# Fitting a nanobody to proline hydroxylase

The surface this nanobody covers on proline hydroxylase is mostly loops and strands, mixing charged and polar side chains with a few aromatic and aliphatic ones. Every structure and outcome here comes from computer prediction, and none has been tested at the bench.

Target sequence: MSPDWEAIRRRIDERGFAVAPAMLDAGTCAAIAAGYADDGLYRSRVVMRRHSFGEGEYKYFSYPLPAPVQRLRESVYPELAPLANLWAERLGWDSRFPAAHADYLEQCHAAGQTRPTPLVLSYGPGDYNRLHQDLYGDLHFPVQMAVLLTDPAEFEGGEFVLTETQARKQNRAEVISLRQGDAVLFAVNQRPVASKNGYSRVTMRHGVSTVRSGHRRTLGVIFHDAR

Starting nanobody: QVQLQESGGGTVQPGGSLKLSCSAAPELYSELRDMGWFRQAPGQEREFVAGIDPPYGAKYYADSVKGRFTISRDNAMNAVYLQMNSVKAEDTAVYYCAAREDAGDMLEEEDVDYWGQGTQVTVSS

Predicted starting complex, target first:
């Protein structure tokens, strides 16, 4: 069953996020999660404590991406690009986002951003990810996707957290629960909100709450490449 | 604690040009939603000059400098720049780099989280 992308885009625009259920089946989730042990699939491993990002670790894939990861990136990006361009128009951004992902990667590569950014995050008991934003150069796509690879019955805690702030105003937070293979699509840095003179910006940050027990693995799908 | 470093100030003749630079530590720069410039002339209150959204490059200017000044950024250098063209005697001031972590409307002095030490620009005949 295909996602209702119009509704998903509307929810991201209005709330900063949307849940897209069953983006990967359980078998694919398990295969990607099991592949975390195979360092040959990845270009780098980051230990979060060493960078003050939290506790736990993640690995960025090398090219070529695993087939299901590449298919997600290529099929989801075109559904998000219209929203990204609407935000660029509303907020006066200097970037525009072509319809096809391959064309967007061409722009990234021309700007020296040639390294893949899809990643797997691995959390054990006590691990968490601090609220942050994922920017990897001059060109960055304003929406990211995260897919829960682990059945939530296998861990406690580790909720996806999204915050929204504006200068001199109170923060707002959302706690998002996912099932295995569900995706959250979310604003990574900022989104427009209506104001009296058009649009203002709110700051977006995301993180993962402390995993109290078990293990959690998440596929992160970022649509721009990194330097 | 030096969070923002300005450079490029000096003396310039009316009608001339000058380029100011402001850099931030990489870990700070990655968290900023606005950077920009304020200025303070002797006996005057500090006033907004120009601002930019470093992640996505949206730019905004005080009316007094539109068409003469251009703000830009270089995210690889963790820096923003103010290109000052067609300068006037009224542009004489100390120019302060300013930065804000949270997004909002136009950068206002009360919203600034980090200030530079300031750099003097003098327009003299």
């Amino acid at each position: 069953m295909s996602p209702d992308w119009e509704a998903i885009r509307r929810r991201i625009d209005e709330r900063g996020f949307a849940v897209a259920p069953a983006m990967l089946d359980a078998g694919t989730c398990a295969a990607i999660a099991a592949g975390y042990a195979d360092d040959g699939l990845y270009r780098s491993r980051v230990v979060m404590r060493r960078h003050s990002f939290g506790e736990g670790e993640y690995k960025y894939f090398s090219y070529p991406l695993p087939a299901p990861v590449q298919r997600l990136r290529e099929s989801v990006y075109p559904e998000l690009a219209p929203l990204a361009n609407l935000w660029a128009e509303r907020l006066g951004w200097d970037s525009r986002f072509p319809a096809a992902h391959a064309d967007y990667l061409e722009q990234c590569h021309a700007a020296g951003q040639t390294r893949p950014t899809p990643l797997v995050l691995s959390y054990g008991p006590g691990d968490y990810n601090r609220l942050h934003q994922d920017l990897y150069g001059d060109l960055h796509f304003p929406v990211q996707m995260a897919v829960l690879l682990t059945d939530p019955a296998e861990f406690e805690g580790g909720e996806f957290v999204l915050t929204e702030t504006q200068a001199r105003k109170q923060n707002r937070a959302e706690v998002i629960s996912l099932r295995q293979g569900d995706a959250v699509l979310f604003a990574v840095n900022q989104r427009p909100v209506a104001s009296k003179n058009g649009y203002s910006r709110v700051t977006m940050r995301h993180g993962v709450s402390t995993v109290r027990s078990g293990h959690r693995r998440t596929l992160g799908v970022i649509f721009h490449d990194a330097r | 604690q030096v969070q923002l470093q300005e450079s490029g100030g000096g003396t310039v003749q009316p009608g001339g040009s000058l380029k100011l630079s402001c850099s931030a530590a990489p870990e700070l720069y990655s968290e900023l939603r606005d950077m920009g410039w304020f200025r303070q002339a002797p006996g005057q209150e500090r006033e907004f000059v120009a601002g930019i959204d470093p992640p996505y490059g949206a730019k905004y200017y005080a009316d007094s400098v539109k068409g003469r000044f251009t703000i830009s950024r270089d995210n690889a250098m963790n820096a923003v720049y103010l290109q000052m063209n067609s300068v006037k005697a009224e542009d004489t001031a100390v120019y302060y780099c300013a930065a804000r972590e949270d997004a909002g409307d136009m950068l206002e002095e009360e919203d600034v989280d980090y200030w530079g030490q300031g750099t003097q620009v003098t327009v003299s005949s």

Numbering runs sequentially along each chain, without an antibody numbering scheme. All three of the binder's recognition loops, CDR1 to CDR3, reach the target. Each design mutates the parent sequence, meaning the best binder so far, and is compared with it.

Design 1. Engineered into the parent sequence, G57Y greatly loosens predicted binding. This CDR2 glycine only grazes target D94, and with tyrosine the binder has no reliable placement. The loop may need glycine's small size or backbone freedom. The mutation is dropped.

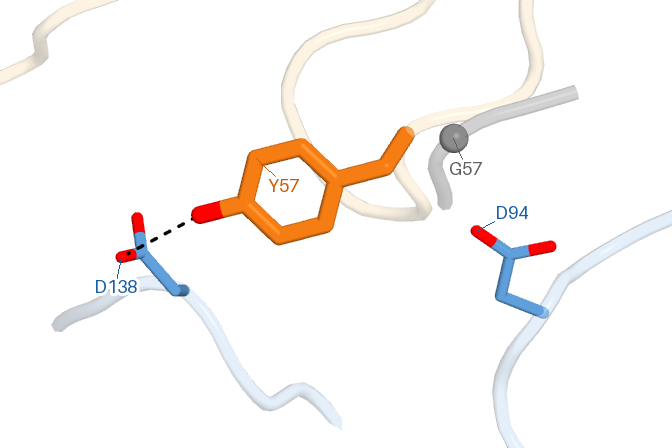
G57Y near target D94 and D138, with the old side chain gray, the new one orange and target residues blue. Here and below, any dashes link polar atoms that lie close in one sampled model; the discussion ignores those that don't recur across predictions.

Design 2. S30L seems to hurt modelled binding. Neither residue at this CDR1 position keeps hold of the target, but the binder shifts. Its E31 and L32 settle against target L135, while its R33 loses contact with target N189 and R201. The cost is probably indirect, and serine stays.

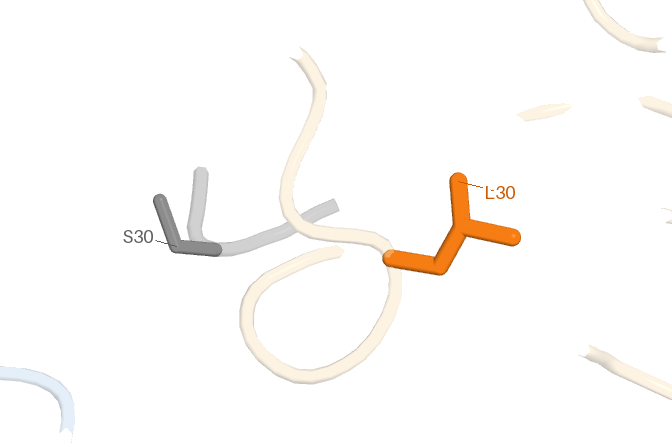
S30L, with the old binder laid onto the new pose and no target residue close enough to draw.

Design 3. If the binder takes on K59R and D102E, its engagement is predicted to improve. In CDR2, R59 forms a salt bridge with target D94, where lysine had no lasting contact. In CDR3, E102 keeps the salt bridge to target R205 and hydrogen-bonds to T203 instead of T165. Longer reach may help both, though their contributions cannot be separated. Both join the parent sequence.

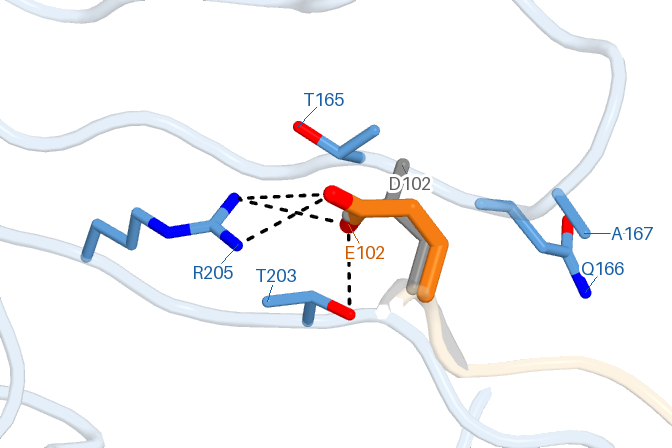
D102E among target T165, Q166, A167, T203 and R205.

Design 4. Following P55H, predicted binding is enhanced. The CDR2 proline lies against target L135 and N189, with a backbone hydrogen bond to H140. Histidine rests against L135 and H140. Binder D53 also gains a salt bridge to target R201, and binder E31 a hydrogen bond to target Q133, so the benefit may be spread across the loops. H55 is carried forward.

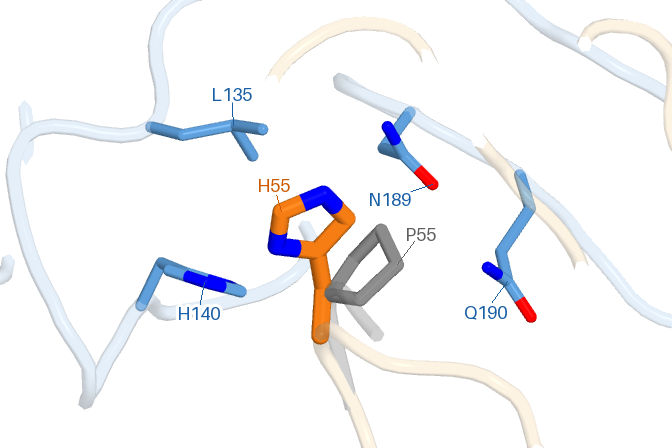
P55H beside target L135, H140, N189 and Q190.

Design 5. Built into the parent sequence, E101S loosens predicted binding. Both residues merely brush the target from CDR3. Elsewhere, binder E31 and R33 lose hydrogen bonds to target Q133 and N189, hinting that glutamate helps position the loops. E101 stays.

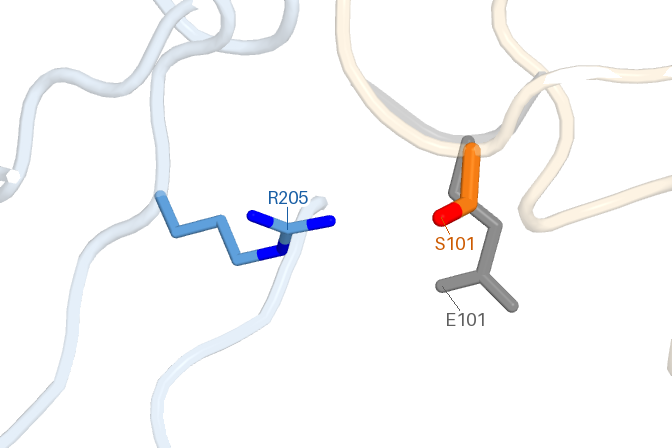
E101S near target R205.

Design 6. Y56V seems to hurt modelled binding badly. The CDR2 tyrosine nestles among target W93, H140, N189 and Q190 while its backbone pairs with that of D94. With valine, no dependable binding arrangement emerges. A short, branched side chain probably cannot replace the ring, and the parent sequence stands.

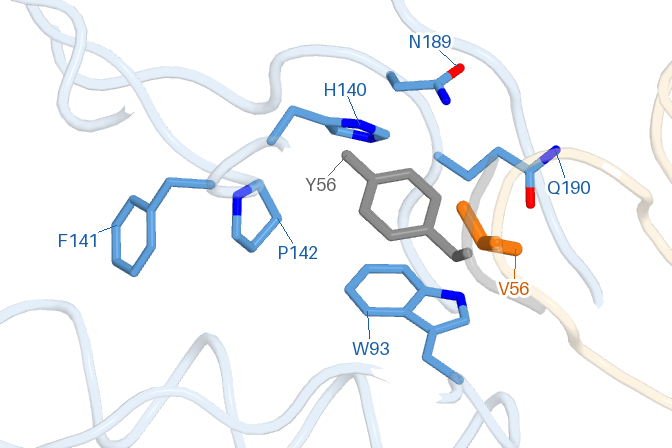
Y56V among target W93, H140, F141, P142, N189 and Q190.

Design 7. If the binder takes on D53H and D105G, its engagement is expected to be severely impaired. In CDR2, H53 still hydrogen-bonds to target R201, but aspartate's salt bridge to it and hydrogen bond to Q190 disappear. In CDR3, G105 holds target S200 through the backbone alone, losing the side-chain bond. Either loss could matter, and neither mutation is kept.

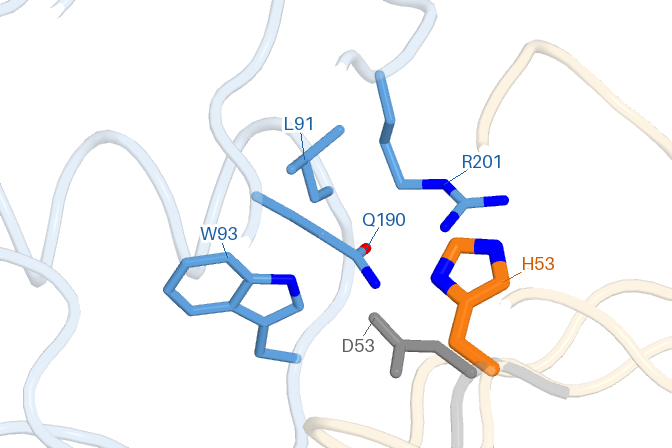
D53H beside target L91, W93, Q190 and R201.

Design 8. Following R100Q, predicted binding is sharply reduced. This CDR3 arginine sits near target R201, so removing its charge might look helpful. Yet glutamine finds no stable partner, and binder R33 loses its backbone hydrogen bond to R201. Arginine may support the loop arrangement despite the repulsion, and it stays.

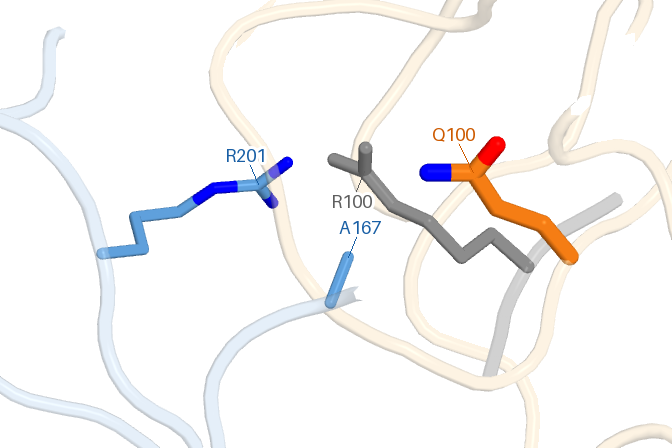
R100Q near target A167 and R201.

Design 9. Engineered in together, R33Q and Y56H tighten predicted binding. In CDR1, R33 touches several target residues but sits near the positive R205. Neutral Q33 avoids that repulsion and hydrogen-bonds to target N189 and Q190. H56 keeps a ring against target W93 and Q190, retains the backbone bond to D94 and adds a hydrogen bond to H140. Either change could be responsible, and both enter the parent sequence.

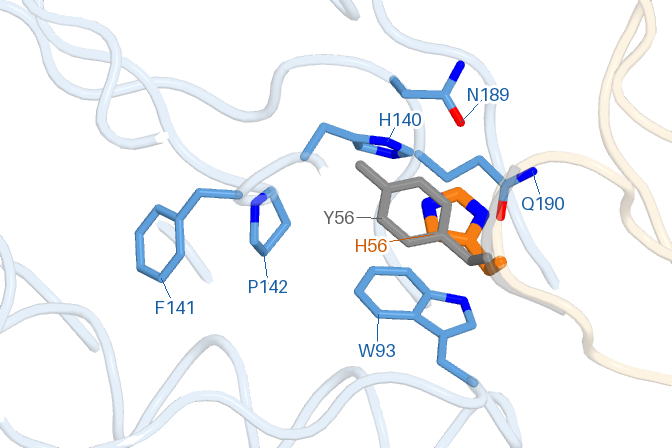
Y56H among target W93, H140, F141, P142, N189 and Q190.

Design 10. H56Y with A58G seems not to matter for modelled binding. Tyrosine trades the hydrogen bond to target H140 for packing against H140 and N189, perhaps an even exchange. Position 58 in CDR2 only skims target L91, G92 and W93 either way. The parent sequence is unchanged.

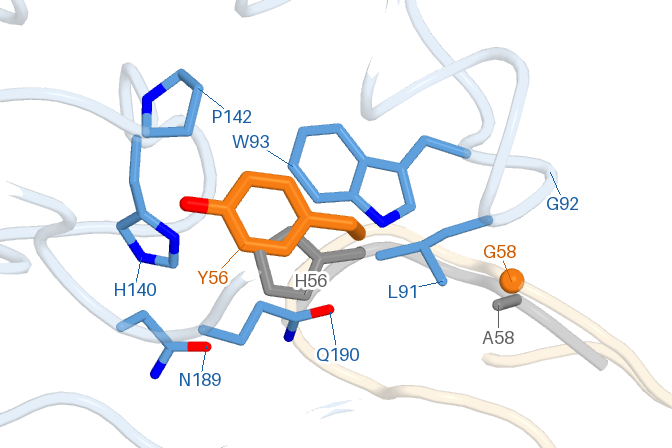
H56Y and A58G with target L91, G92, W93, H140, P142, N189 and Q190.

Design 11. If the binder takes on H56Y and M106D, its engagement is expected to be preserved. Tyrosine makes the same trade, and neither residue at CDR3 position 106 holds the target steadily. This again suggests that either ring serves at 56. Neither mutation is adopted.

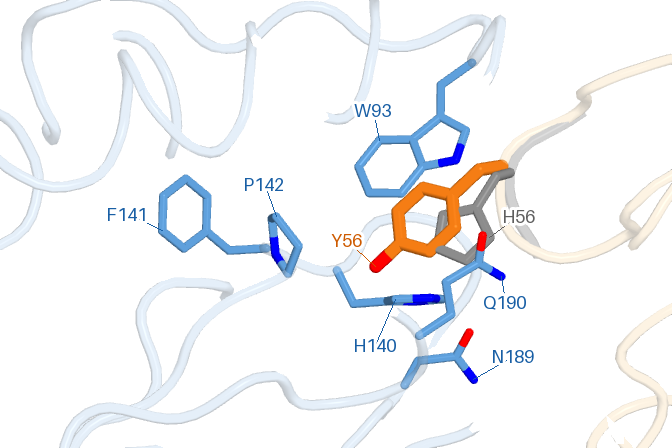
H56Y among target W93, H140, F141, P142, N189 and Q190.

Design 12. Following R100F and E102L, predicted binding falls steeply. F100 loses arginine's contact with target A167. L102 still lies against target T165 and A167, but cannot make glutamate's hydrogen bond to T203 or salt bridge to R205. Those losses look costly, though replacing R100 could be enough by itself. Both are discarded.

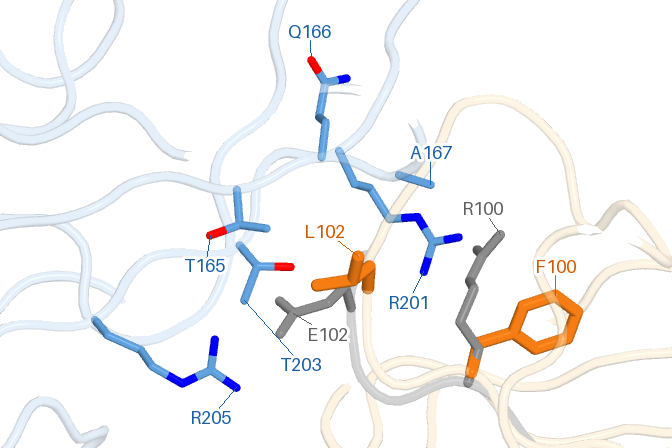
R100F and E102L with target T165, Q166, A167, R201, T203 and R205.

Design 13. Introduced into the parent sequence, Q33R greatly loosens predicted binding. Glutamine's hydrogen bonds to target N189 and Q190 vanish, and a positive charge returns beside target R205, which loses its salt bridge to binder E102. This single reversal points to Q33 as the main source of the gain in design 9. Glutamine stays.

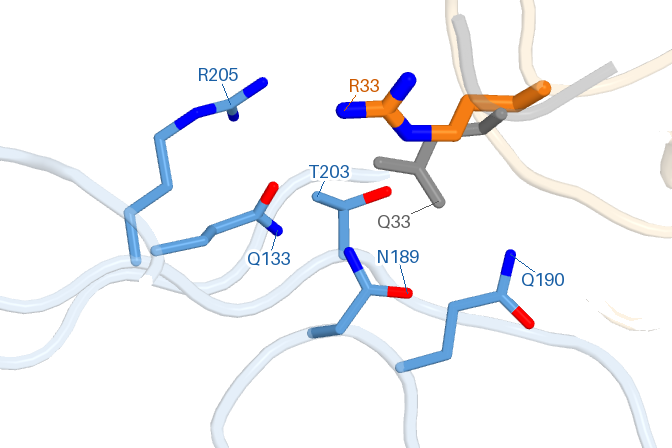
Q33R near target Q133, N189, Q190, T203 and R205.

Design 14. D53F with R100Q seems to hurt modelled binding severely. F53 leans on target R201 without aspartate's salt bridge or its hydrogen bond to Q190, and binder D34 loses its own bridge to R201. Q100 lets go of target A167. Since R100Q was already damaging alone, the share due to D53F is unclear. Neither is kept.

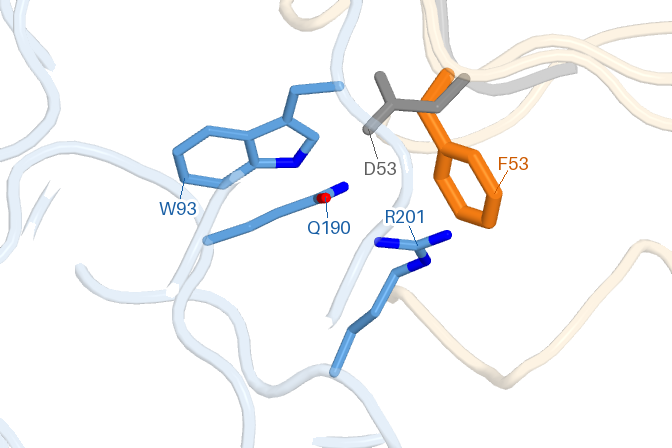
D53F beside target W93, Q190 and R201.

Design 15. If the binder takes on A58G and M106D, its predicted engagement holds about level. Position 58 still skims target L91, G92 and W93, and 106 still has no regular partner, so there is probably little to gain or lose. The parent sequence stands.

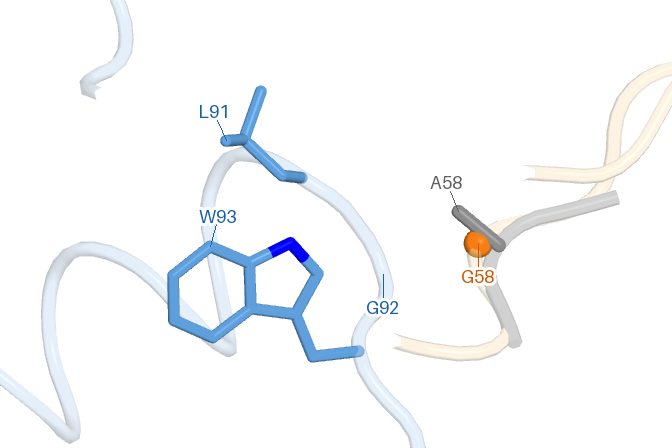
A58G near target L91, G92 and W93.

Design 16. Following A58H and D111L, predicted binding is much reduced. H58 presses against target L91 and G92 and hydrogen-bonds to the L91 backbone. In CDR3, L111 still touches target R168 but gives up the salt bridge to it and the contact with A167. The lost charge is a plausible cause, although binder E108 picks up a bridge to R168 and bulk at 58 may also matter. Both are dropped.

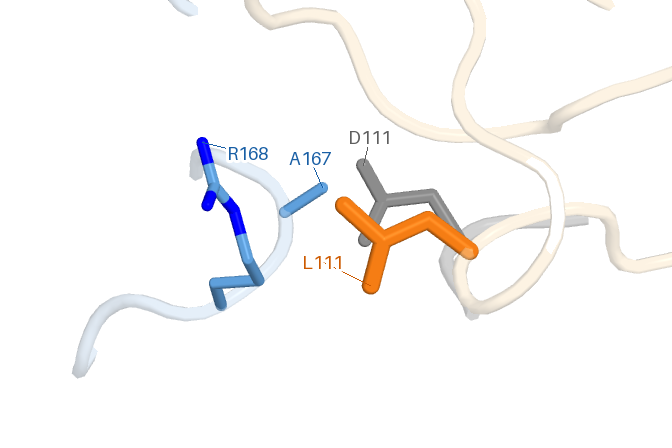
D111L beside target A167 and R168.

The best binder overall is design 9, which carries R33Q, P55H, Y56H, K59R and D102E. It is predicted to bind far better than the starting nanobody, with a confidently modelled interface.

Final sequence: QVQLQESGGGTVQPGGSLKLSCSAAPELYSELQDMGWFRQAPGQEREFVAGIDPHHGARYYADSVKGRFTISRDNAMNAVYLQMNSVKAEDTAVYYCAAREEAGDMLEEEDVDYWGQGTQVTVSS

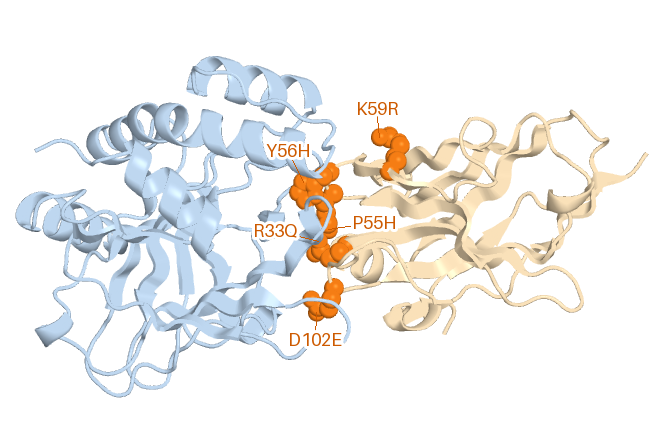
The whole final complex, with the target pale blue, the binder pale orange and side chains that differ from the start as orange spheres.

The predictions favor a binder that answers this target's charges. Acidic D34 and D53 meet target R201, E102 meets target R205, and D111 meets target R168, while R59 and framework R73 pair with target D94. They also favor neutral, hydrogen-bonding glutamine at binder position 33, histidine over proline at 55, and a histidine or tyrosine ring at 56 against target W93. In CDR3, the small A103 and G104 pair their backbones with target A167 and R201.

The predictions argue against arginine at binder position 33, valine at 56 and tyrosine at 57. Removing the salt-bridging acids also looks risky, though that evidence comes from paired mutations. Binder S30, R100 and E101 are best left alone despite their sparse contacts, since a residue that does little at the interface may still position those that do more.